Substitutions in a nanobody designed against a Xanthomonadales BON domain-containing protein

Target, the BON domain-containing protein: MAACSAFTPRRGFNRVLNDRNVQITAQRALDNDTELSGRAHIGTSVYNGVLLLIGEASTEEVKQRAEADVTGYEGVQRVVNLIDVMPLQSVGRSALDASLTARVKTALLGVNLPGFDPGRVTISTAHGNVYLMGLVSRQEADAVVDVARKVAGVNKVVQVFEYTD

Starting binder, numbered sequentially along the chain: EVQLVESGGGLVQAGESLRLSCAASGSDGEFQMMGWYRQPPGKQREGVAAIWSDGTTLYAESVKGRFAISKANAKNTVYLQMNSLRPEDTAVYYCKVLLRFRSYWGQGTQVTVSS

The predicted pose of the binder on its target:
């Protein structure tokens, strides 16, 4: 591959498919763990085998149990556990997070960089925090973060990128 | 045990259409993902299209806009509508499904597209 790092290909069909299947399997494992019921609200995202855990756990023990539930699955290269130990958020908060995710996705259309494709960025939210995954240049990451943090309702933006450069 | 039977292959002219079907049997649960792969002559098997239980789809770049994947949940059947066929679409097409963390493959159906 003689191309510069700015032209590193996105995930191919097989990687996207496998990431999606890992995410579904991991989320199901967490949802089926009755010891987490009522003690955690956890979302999952996967990019290139990196499994991101976000949300809320009532205790550090619960946070660590969630990670253990998903560690060792085929296709998981690394687990990034960013679950916050805090009181679980209300049902109404989940709707606000979904709205925030959609608004951040729309805001990325405003990133004005040559060759930038908003589809390179996976966006997740939990209790007002925005988590960003993908394979991007550092320039692209900076532009995306700048736009995302300006969206109303964002508490903070957390980068979980892989970098082309 | 899950068994997959593909059908609908054949010989067609460039620009024509075919519809592939894959009927799954032996399952006592909902498939998480159903998809199509193909193996062109002398080449490695490559992904074509996939559909998940929530209706989300994925397509290879080479077939976007020409192929459409769909499913009939009541029949445990996945379809691949292949429009505007080209000679480079010639391949053995394989059905694949994912059930409870295991993948199952069909035996394949030949699609040949002549100039």
């Amino acid at each position: 591959m003689a191309a510069c790092s700015a032209f590193t290909p996105r995930r191919g069909f097989n990687r996207v498919l496998n990431d999606r299947n890992v995410q579904i399997t991991a989320q199901r494992a967490l949802d089926n763990d009755t010891e987490l019921s009522g003690r955690a609200h956890i979302g999952t995202s996967v990019y290139n085998g990196v499994l991101l855990l976000i949300g809320e756990a009532s205790t550090e023990e619960v946070k660590q149990r969630a990670e253990a539930d998903v560690t060792g699955y085929e296709g998981v290269q690394r687990v990034v556990n960013l679950i916050d130990v805090m009181p679980l958020q209300s049902v109404g908060r989940s709707a606000l997070d979904a709205s925030l995710t959609a608004r951040v996705k729309t805001a990325l259309l405003g990133v004005n960089l040559p060759g930038f494709d908003p589809g390179r960025v996976t966006i997740s939210t939990a209790h007002g925090n925005v988590y960003l995954m993908g394979l991007v240049s550092r320039q692209e990451a900076d532009a995306v973060v700048d736009v995302a943090r300006k969206v109303a309702g964002v508490n903070k933006v957390v980068q979980v990128f892989e970098y082309t450069d | 045990e899950v068994q997959l039977v593909e059908s609908g292959g054949g010989l067609v002219q460039a620009g024509e259409s075919l519809r592939l079907s894959c009927a799954a049997s032996g399952s006592d649960g909902e498939f998480q993902m159903m998809g199509w792969y193909r193996q062109p002559p002398g080449k490695q098997r490559e992904g074509v299209a996939a559909i998940w239980s929530d209706g989300t789809t994925l397509y290879a770049e080479s077939v976007k806009g020409r192929f459409a994947i769909s499913k009939a949940n009541a029949k445990n059947t996945v379809y691949l509508q292949m429009n505007s066929l080209r000679p480079e679409d010639t391949a053995v097409y394989y059905c694949k499904v994912l059930l409870r963390f295991r993948s199952y493959w069909g035996q394949g159906t030949q699609v040949t597209v002549s100039s």

Nothing here was tested at the bench; all structures and effects on binding are computed predictions.

The first design carries A50S in CDR2, where the binder's Ala50 lightly brushes target Phe13 and Leu17. Introduced into this binder, A50S is a large predicted setback relative to the starting sequence, which remains the reference. The complex cannot be modeled reliably, but a hydroxyl may be costly to bury beside these hydrophobic residues.

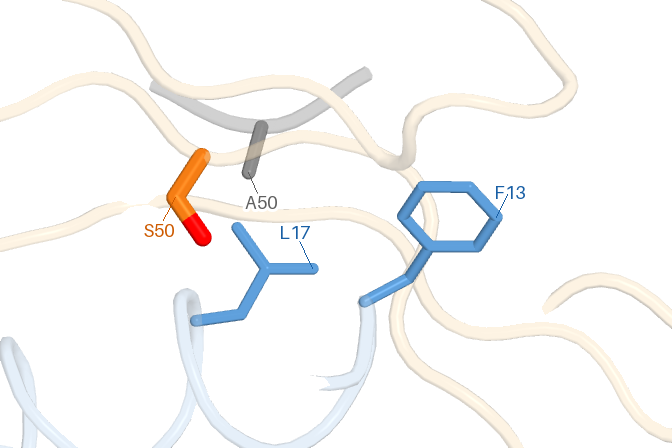
A50S near target Phe13 and Leu17, with the old side chain gray, the new one orange and target residues blue. Only one of the repeated predictions is pictured each time, with dashes for its possible hydrogen bonds; the discussion ignores those that don't recur across predictions.

L58E replaces a CDR2 leucine that rests against target Phe13, Val16 and Leu17. When L58E is modeled, the complex is destabilized. No dependable binding geometry emerges; a carboxylate is probably ill suited to this nonpolar patch.

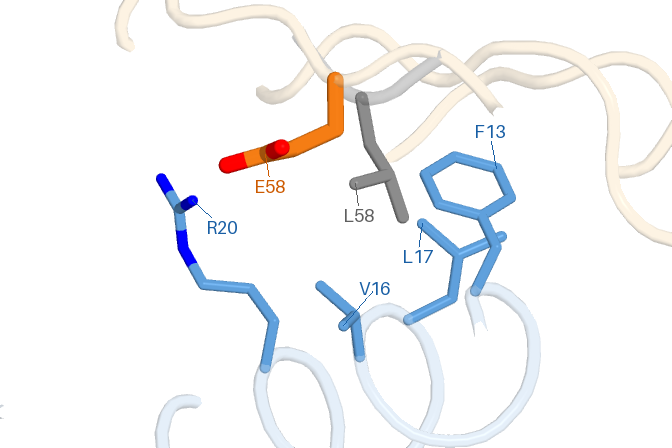
L58E with target Phe13, Val16, Leu17 and Arg20.

W52D removes a CDR2 tryptophan that covers target Leu17, Arg20 and Ile24 and hydrogen-bonds to Asn21. The model says W52D leaves the interface about as strong as before, and the reference is retained. Asp52 takes over the salt bridge to target Arg20 from the binder's Asp54, while binder Gln32 and Met33 reach target Ile24. These adjustments may offset the missing ring.

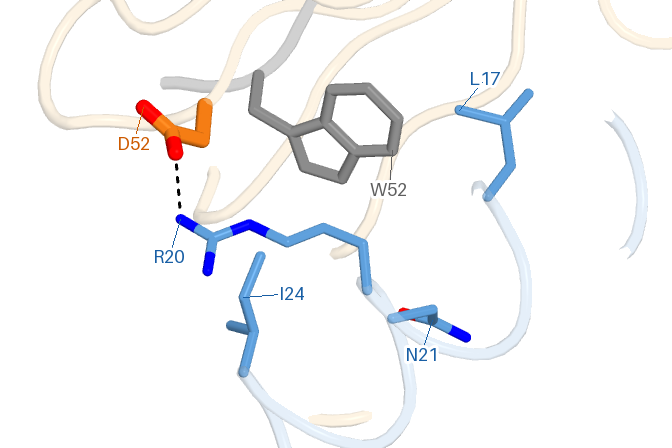
W52D with target Leu17, Arg20, Asn21 and Ile24.

M33H alters CDR1, where Met33 lies against target Leu17. The variant's affinity is estimated to be lower than that of the reference. His33 keeps the Leu17 contact and adds packing and a hydrogen bond with target Asn21, so the contacts do not explain the decline.

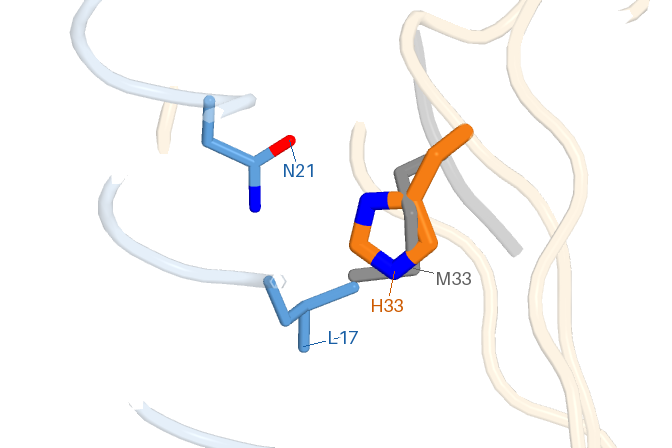
M33H with target Leu17 and Asn21.

D54F replaces the CDR2 aspartate that forms a salt bridge with target Arg20. In this binder, the substitution is a predicted setback. Phe54 only grazes target Ile24, apparently a poor return for giving up the charge pair.

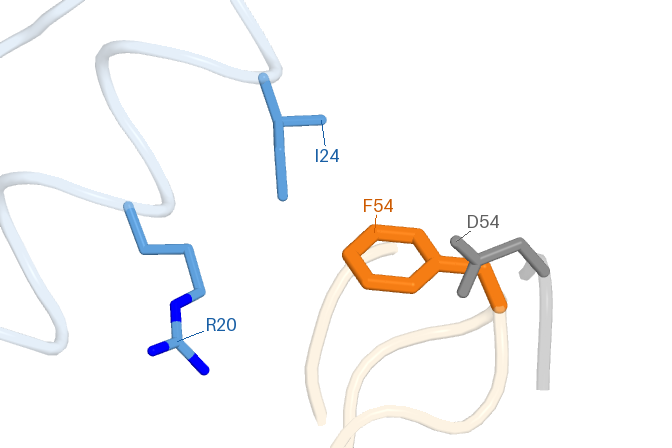
D54F with target Arg20 and Ile24.

Y59S shortens a CDR2 residue in marginal contact with target Phe13. When it is modeled, the stability of the complex is essentially unaffected, and it is not adopted. Ser59 is just as peripheral, suggesting that the ring contributes little. Elsewhere the Asp54 salt bridge disappears, but the binder's Tyr37, Gly47 and Ala60 gain contacts with target Leu17, Asn14 and Phe13, respectively, perhaps in compensation.

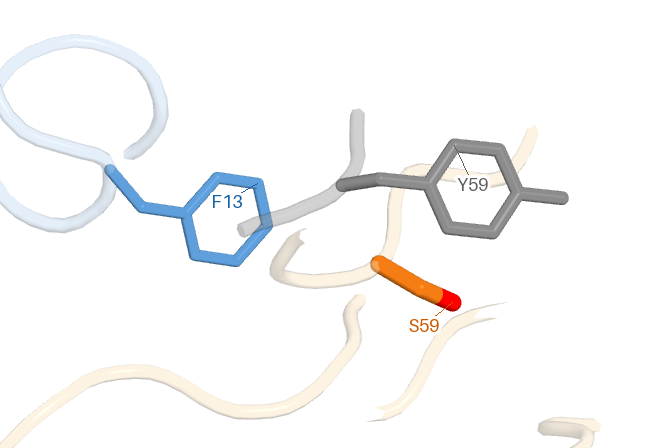
Y59S with target Phe13.

F101V changes a CDR3 phenylalanine that leans on target Thr25. The model says the interface keeps roughly its strength, and the reference stands. Val101 scarcely reaches Thr25, while binder Gln32 picks up target Ile24. A smaller hydrophobic side chain seems adequate in this background.

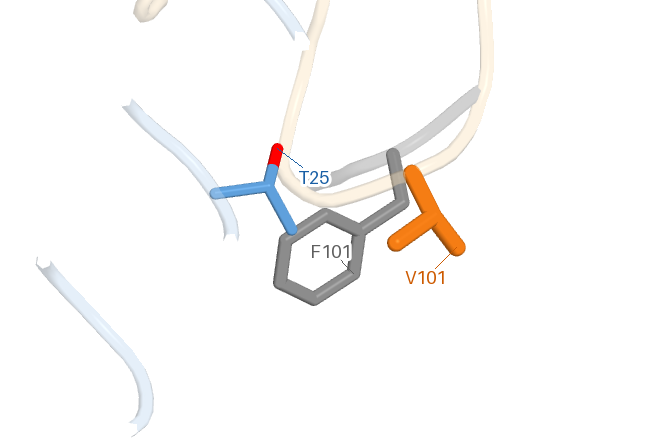
F101V with target Thr25.

M33I puts a β-branched residue in place of the binder methionine that contacts target Leu17. Its affinity is estimated to fall below that of the reference. The model finds no convincing arrangement of the complex. Together with M33H, this suggests that the site prefers a flexible, unbranched chain.

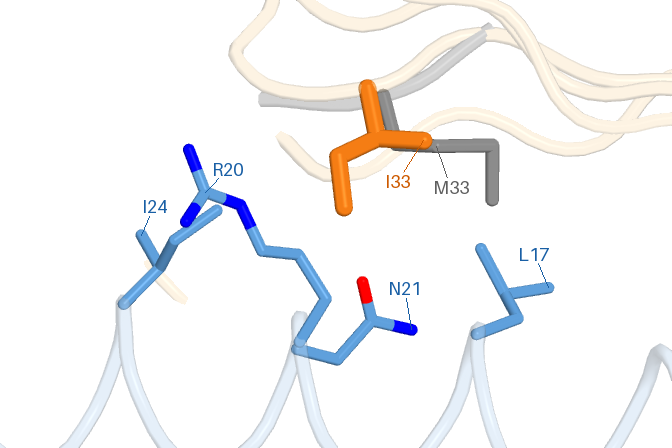
M33I with target Leu17, Arg20, Asn21 and Ile24.

L98T replaces the CDR3 leucine lying against target Asn21. Introduced into the reference, it is a major setback for predicted binding. The binder's placement becomes uncertain. Threonine is shorter and more polar, and may fail to fill the space that leucine occupies.

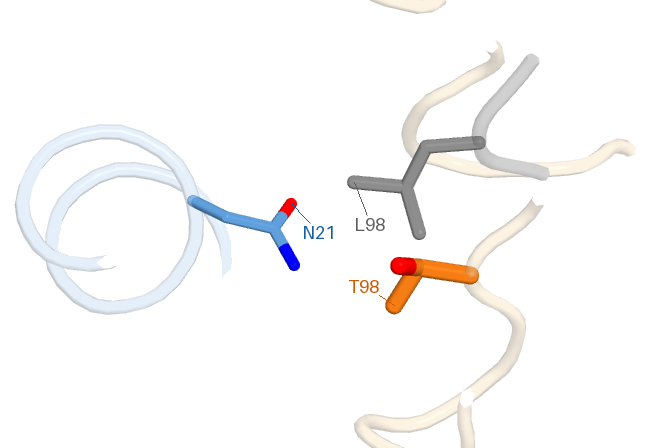
L98T with target Asn21.

L58I swaps the binder leucine on target Phe13, Val16 and Leu17 for its isomer. When L58I is modeled, the complex is strongly destabilized, and no trustworthy structure results. Since isoleucine preserves hydrophobicity yet fares worse than glutamate, leucine's shape probably matters as well as its nonpolar character.

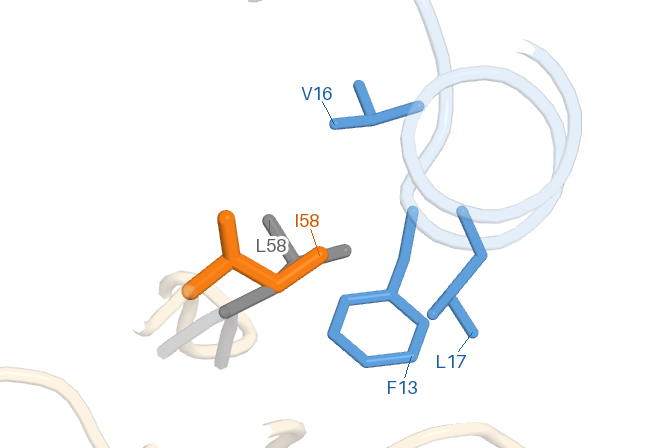
L58I with target Phe13, Val16 and Leu17.

R100N changes a CDR3 arginine that has no persistent contact with the target. The model says R100N strengthens the interface, and this design becomes the reference. Asn100 also makes no lasting contact, but binder Gln32 and Phe101 now meet target Ile24, and binder Thr56 meets target Arg20. The benefit is presumably indirect, through loop conformation or reduced positive charge near an arginine-bearing surface.

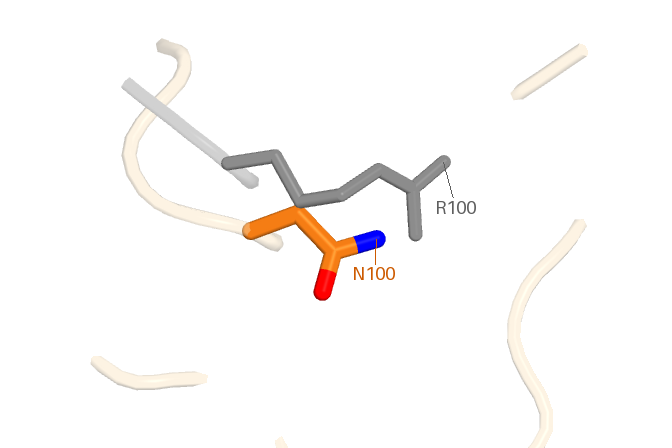
R100N, with no target residue close enough to be drawn.

W52Y is made on the R100N reference, where the binder's Trp52 contacts target Leu17 and Arg20 and hydrogen-bonds to Asn21. The variant's affinity is estimated to be higher, and the reference now carries both substitutions. Tyr52 lies against target Arg20, Asn21 and Ile24 and keeps a hydrogen bond to Asn21. The binder shifts: its Gln32 moves from target Ile24 to Arg28, its Met33 moves from Leu17 to Asn21, and its Arg45 gains a backbone hydrogen bond with Asn14. The smaller ring may let the binder settle better along the target helix.

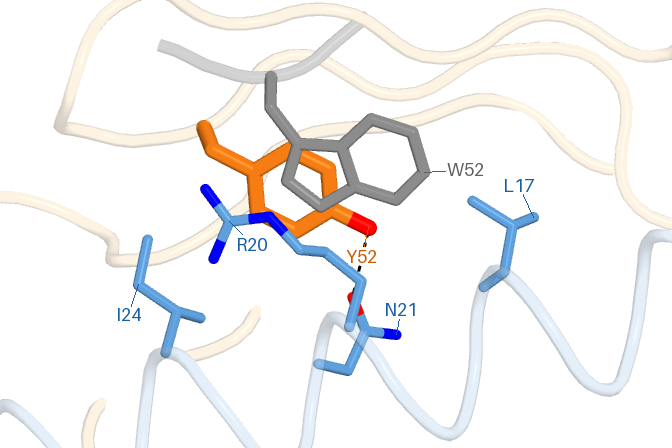
W52Y with target Leu17, Arg20, Asn21 and Ile24.

A50V enlarges the binder alanine that now just skims target Leu17. In this binder, A50V is a large predicted setback. Val50 does pack against Leu17, but binder Leu58 loses its contact with target Arg20. With serine also poorly tolerated, the site appears to have little room for anything larger than a methyl group.

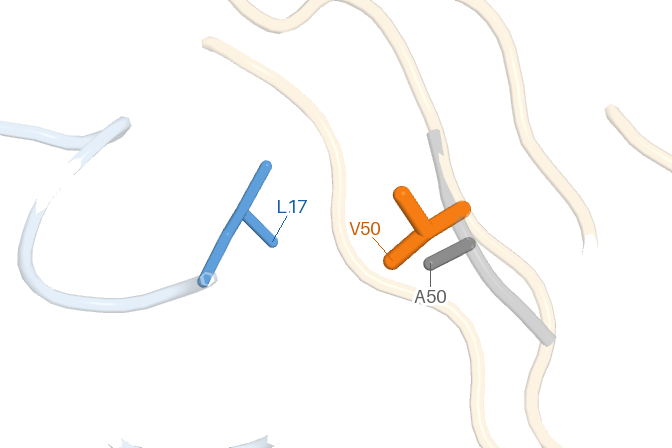
A50V with target Leu17.

Y52I replaces the binder tyrosine that spans target Arg20, Asn21 and Ile24. When Y52I is modeled, the complex is markedly destabilized. Ile52 contacts Leu17, Arg20 and Asn21 but makes no hydrogen bond, and the binder shifts, pulling its Gln32 off target Arg28. Tryptophan, tyrosine and aspartate each make a polar interaction from this position, which isoleucine's side chain cannot, and this may explain the difference.

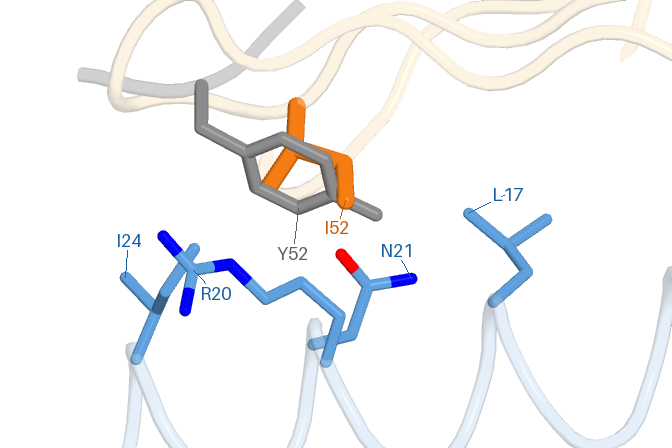
Y52I with target Leu17, Arg20, Asn21 and Ile24.

F101G removes the binder side chain that now rests on target Thr25, Ala26 and Tyr73. The model says F101G weakens the interface. Gly101 only brushes target Thr25 and Arg28, and the binder's Thr56 and Leu58 lose hold of target Arg20. Valine was tolerated in the earlier background, so some nonpolar bulk may suffice, although glycine could also loosen the loop.

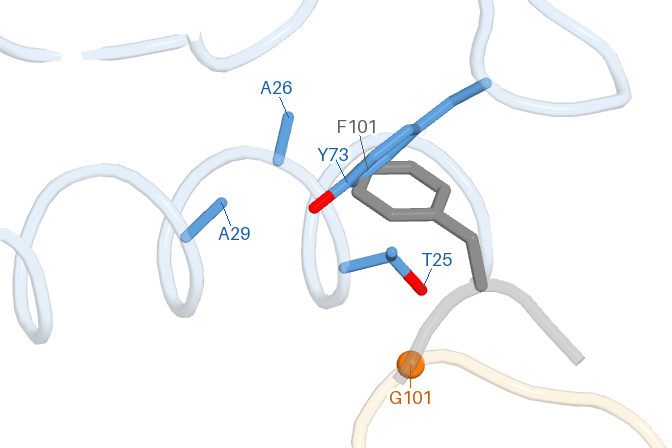
F101G with target Thr25, Ala26, Ala29 and Tyr73.

Y52R introduces a positive charge where the binder's Tyr52 meets target Arg20, Asn21 and Ile24. The variant's affinity is estimated to be far lower than that of the reference. No reliable complex is obtained. Repulsion from target Arg20 is a plausible cause, consistent with the tolerance for aspartate here.

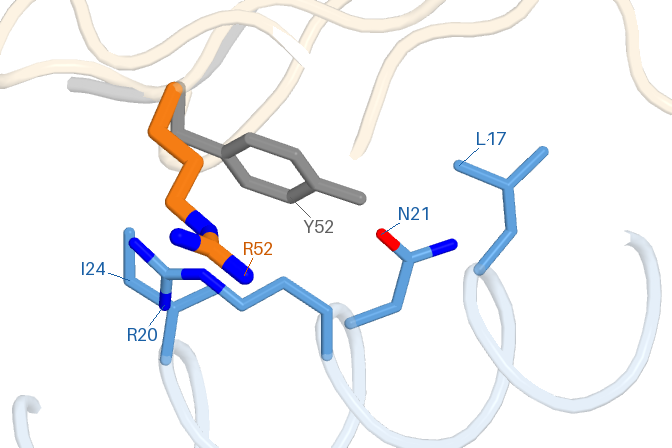
Y52R laid onto the earlier design's pose, with target Leu17, Arg20, Asn21 and Ile24.

The best design overall combines R100N and W52Y. It is predicted to bind far better than the starting nanobody, and its interface is modeled with confidence.

Final binder: EVQLVESGGGLVQAGESLRLSCAASGSDGEFQMMGWYRQPPGKQREGVAAIYSDGTTLYAESVKGRFAISKANAKNTVYLQMNSLRPEDTAVYYCKVLLNFRSYWGQGTQVTVSS

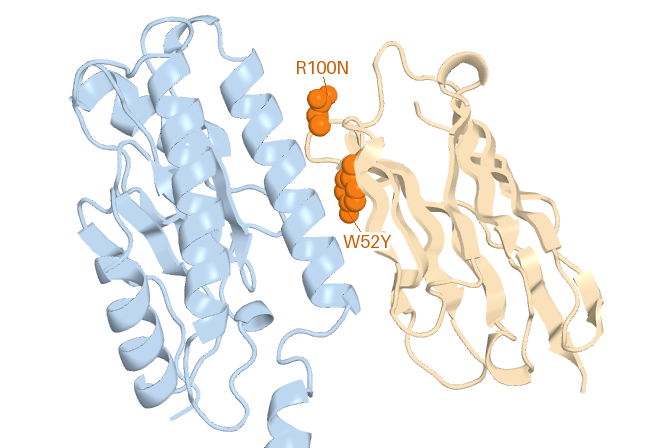
The final complex, with the target pale blue, the binder pale orange and the side chains that differ from the start as orange spheres.

The predictions favor a binder that follows the target's helical face from Phe13 to Arg28. At the hydrophobic end, target Phe13 and Leu17 are best served by leucine at binder position 58 and a small alanine at 50, supported by framework Tyr37 and Ala60. In the middle, around target Arg20, Asn21 and Ile24, the model prefers a hydrogen-bonding aromatic at binder position 52, with tyrosine the best tried. It also favors an acidic partner for Arg20 at 54, a flexible methionine at 33 and leucine at 98. Toward target Thr25, Ala26 and Tyr73, binder position 101 appears to need a nonpolar side chain, while asparagine is preferred to arginine at neighboring position 100.

The predictions argue against β-branched residues at binder positions 33, 50, 52, 58 and 98, polar replacements beside target Phe13 and Leu17 at 50 or 58, positive charge facing target Arg20, and glycine at 101. Added contacts alone, as with M33H and A50V, do not ensure better predicted binding.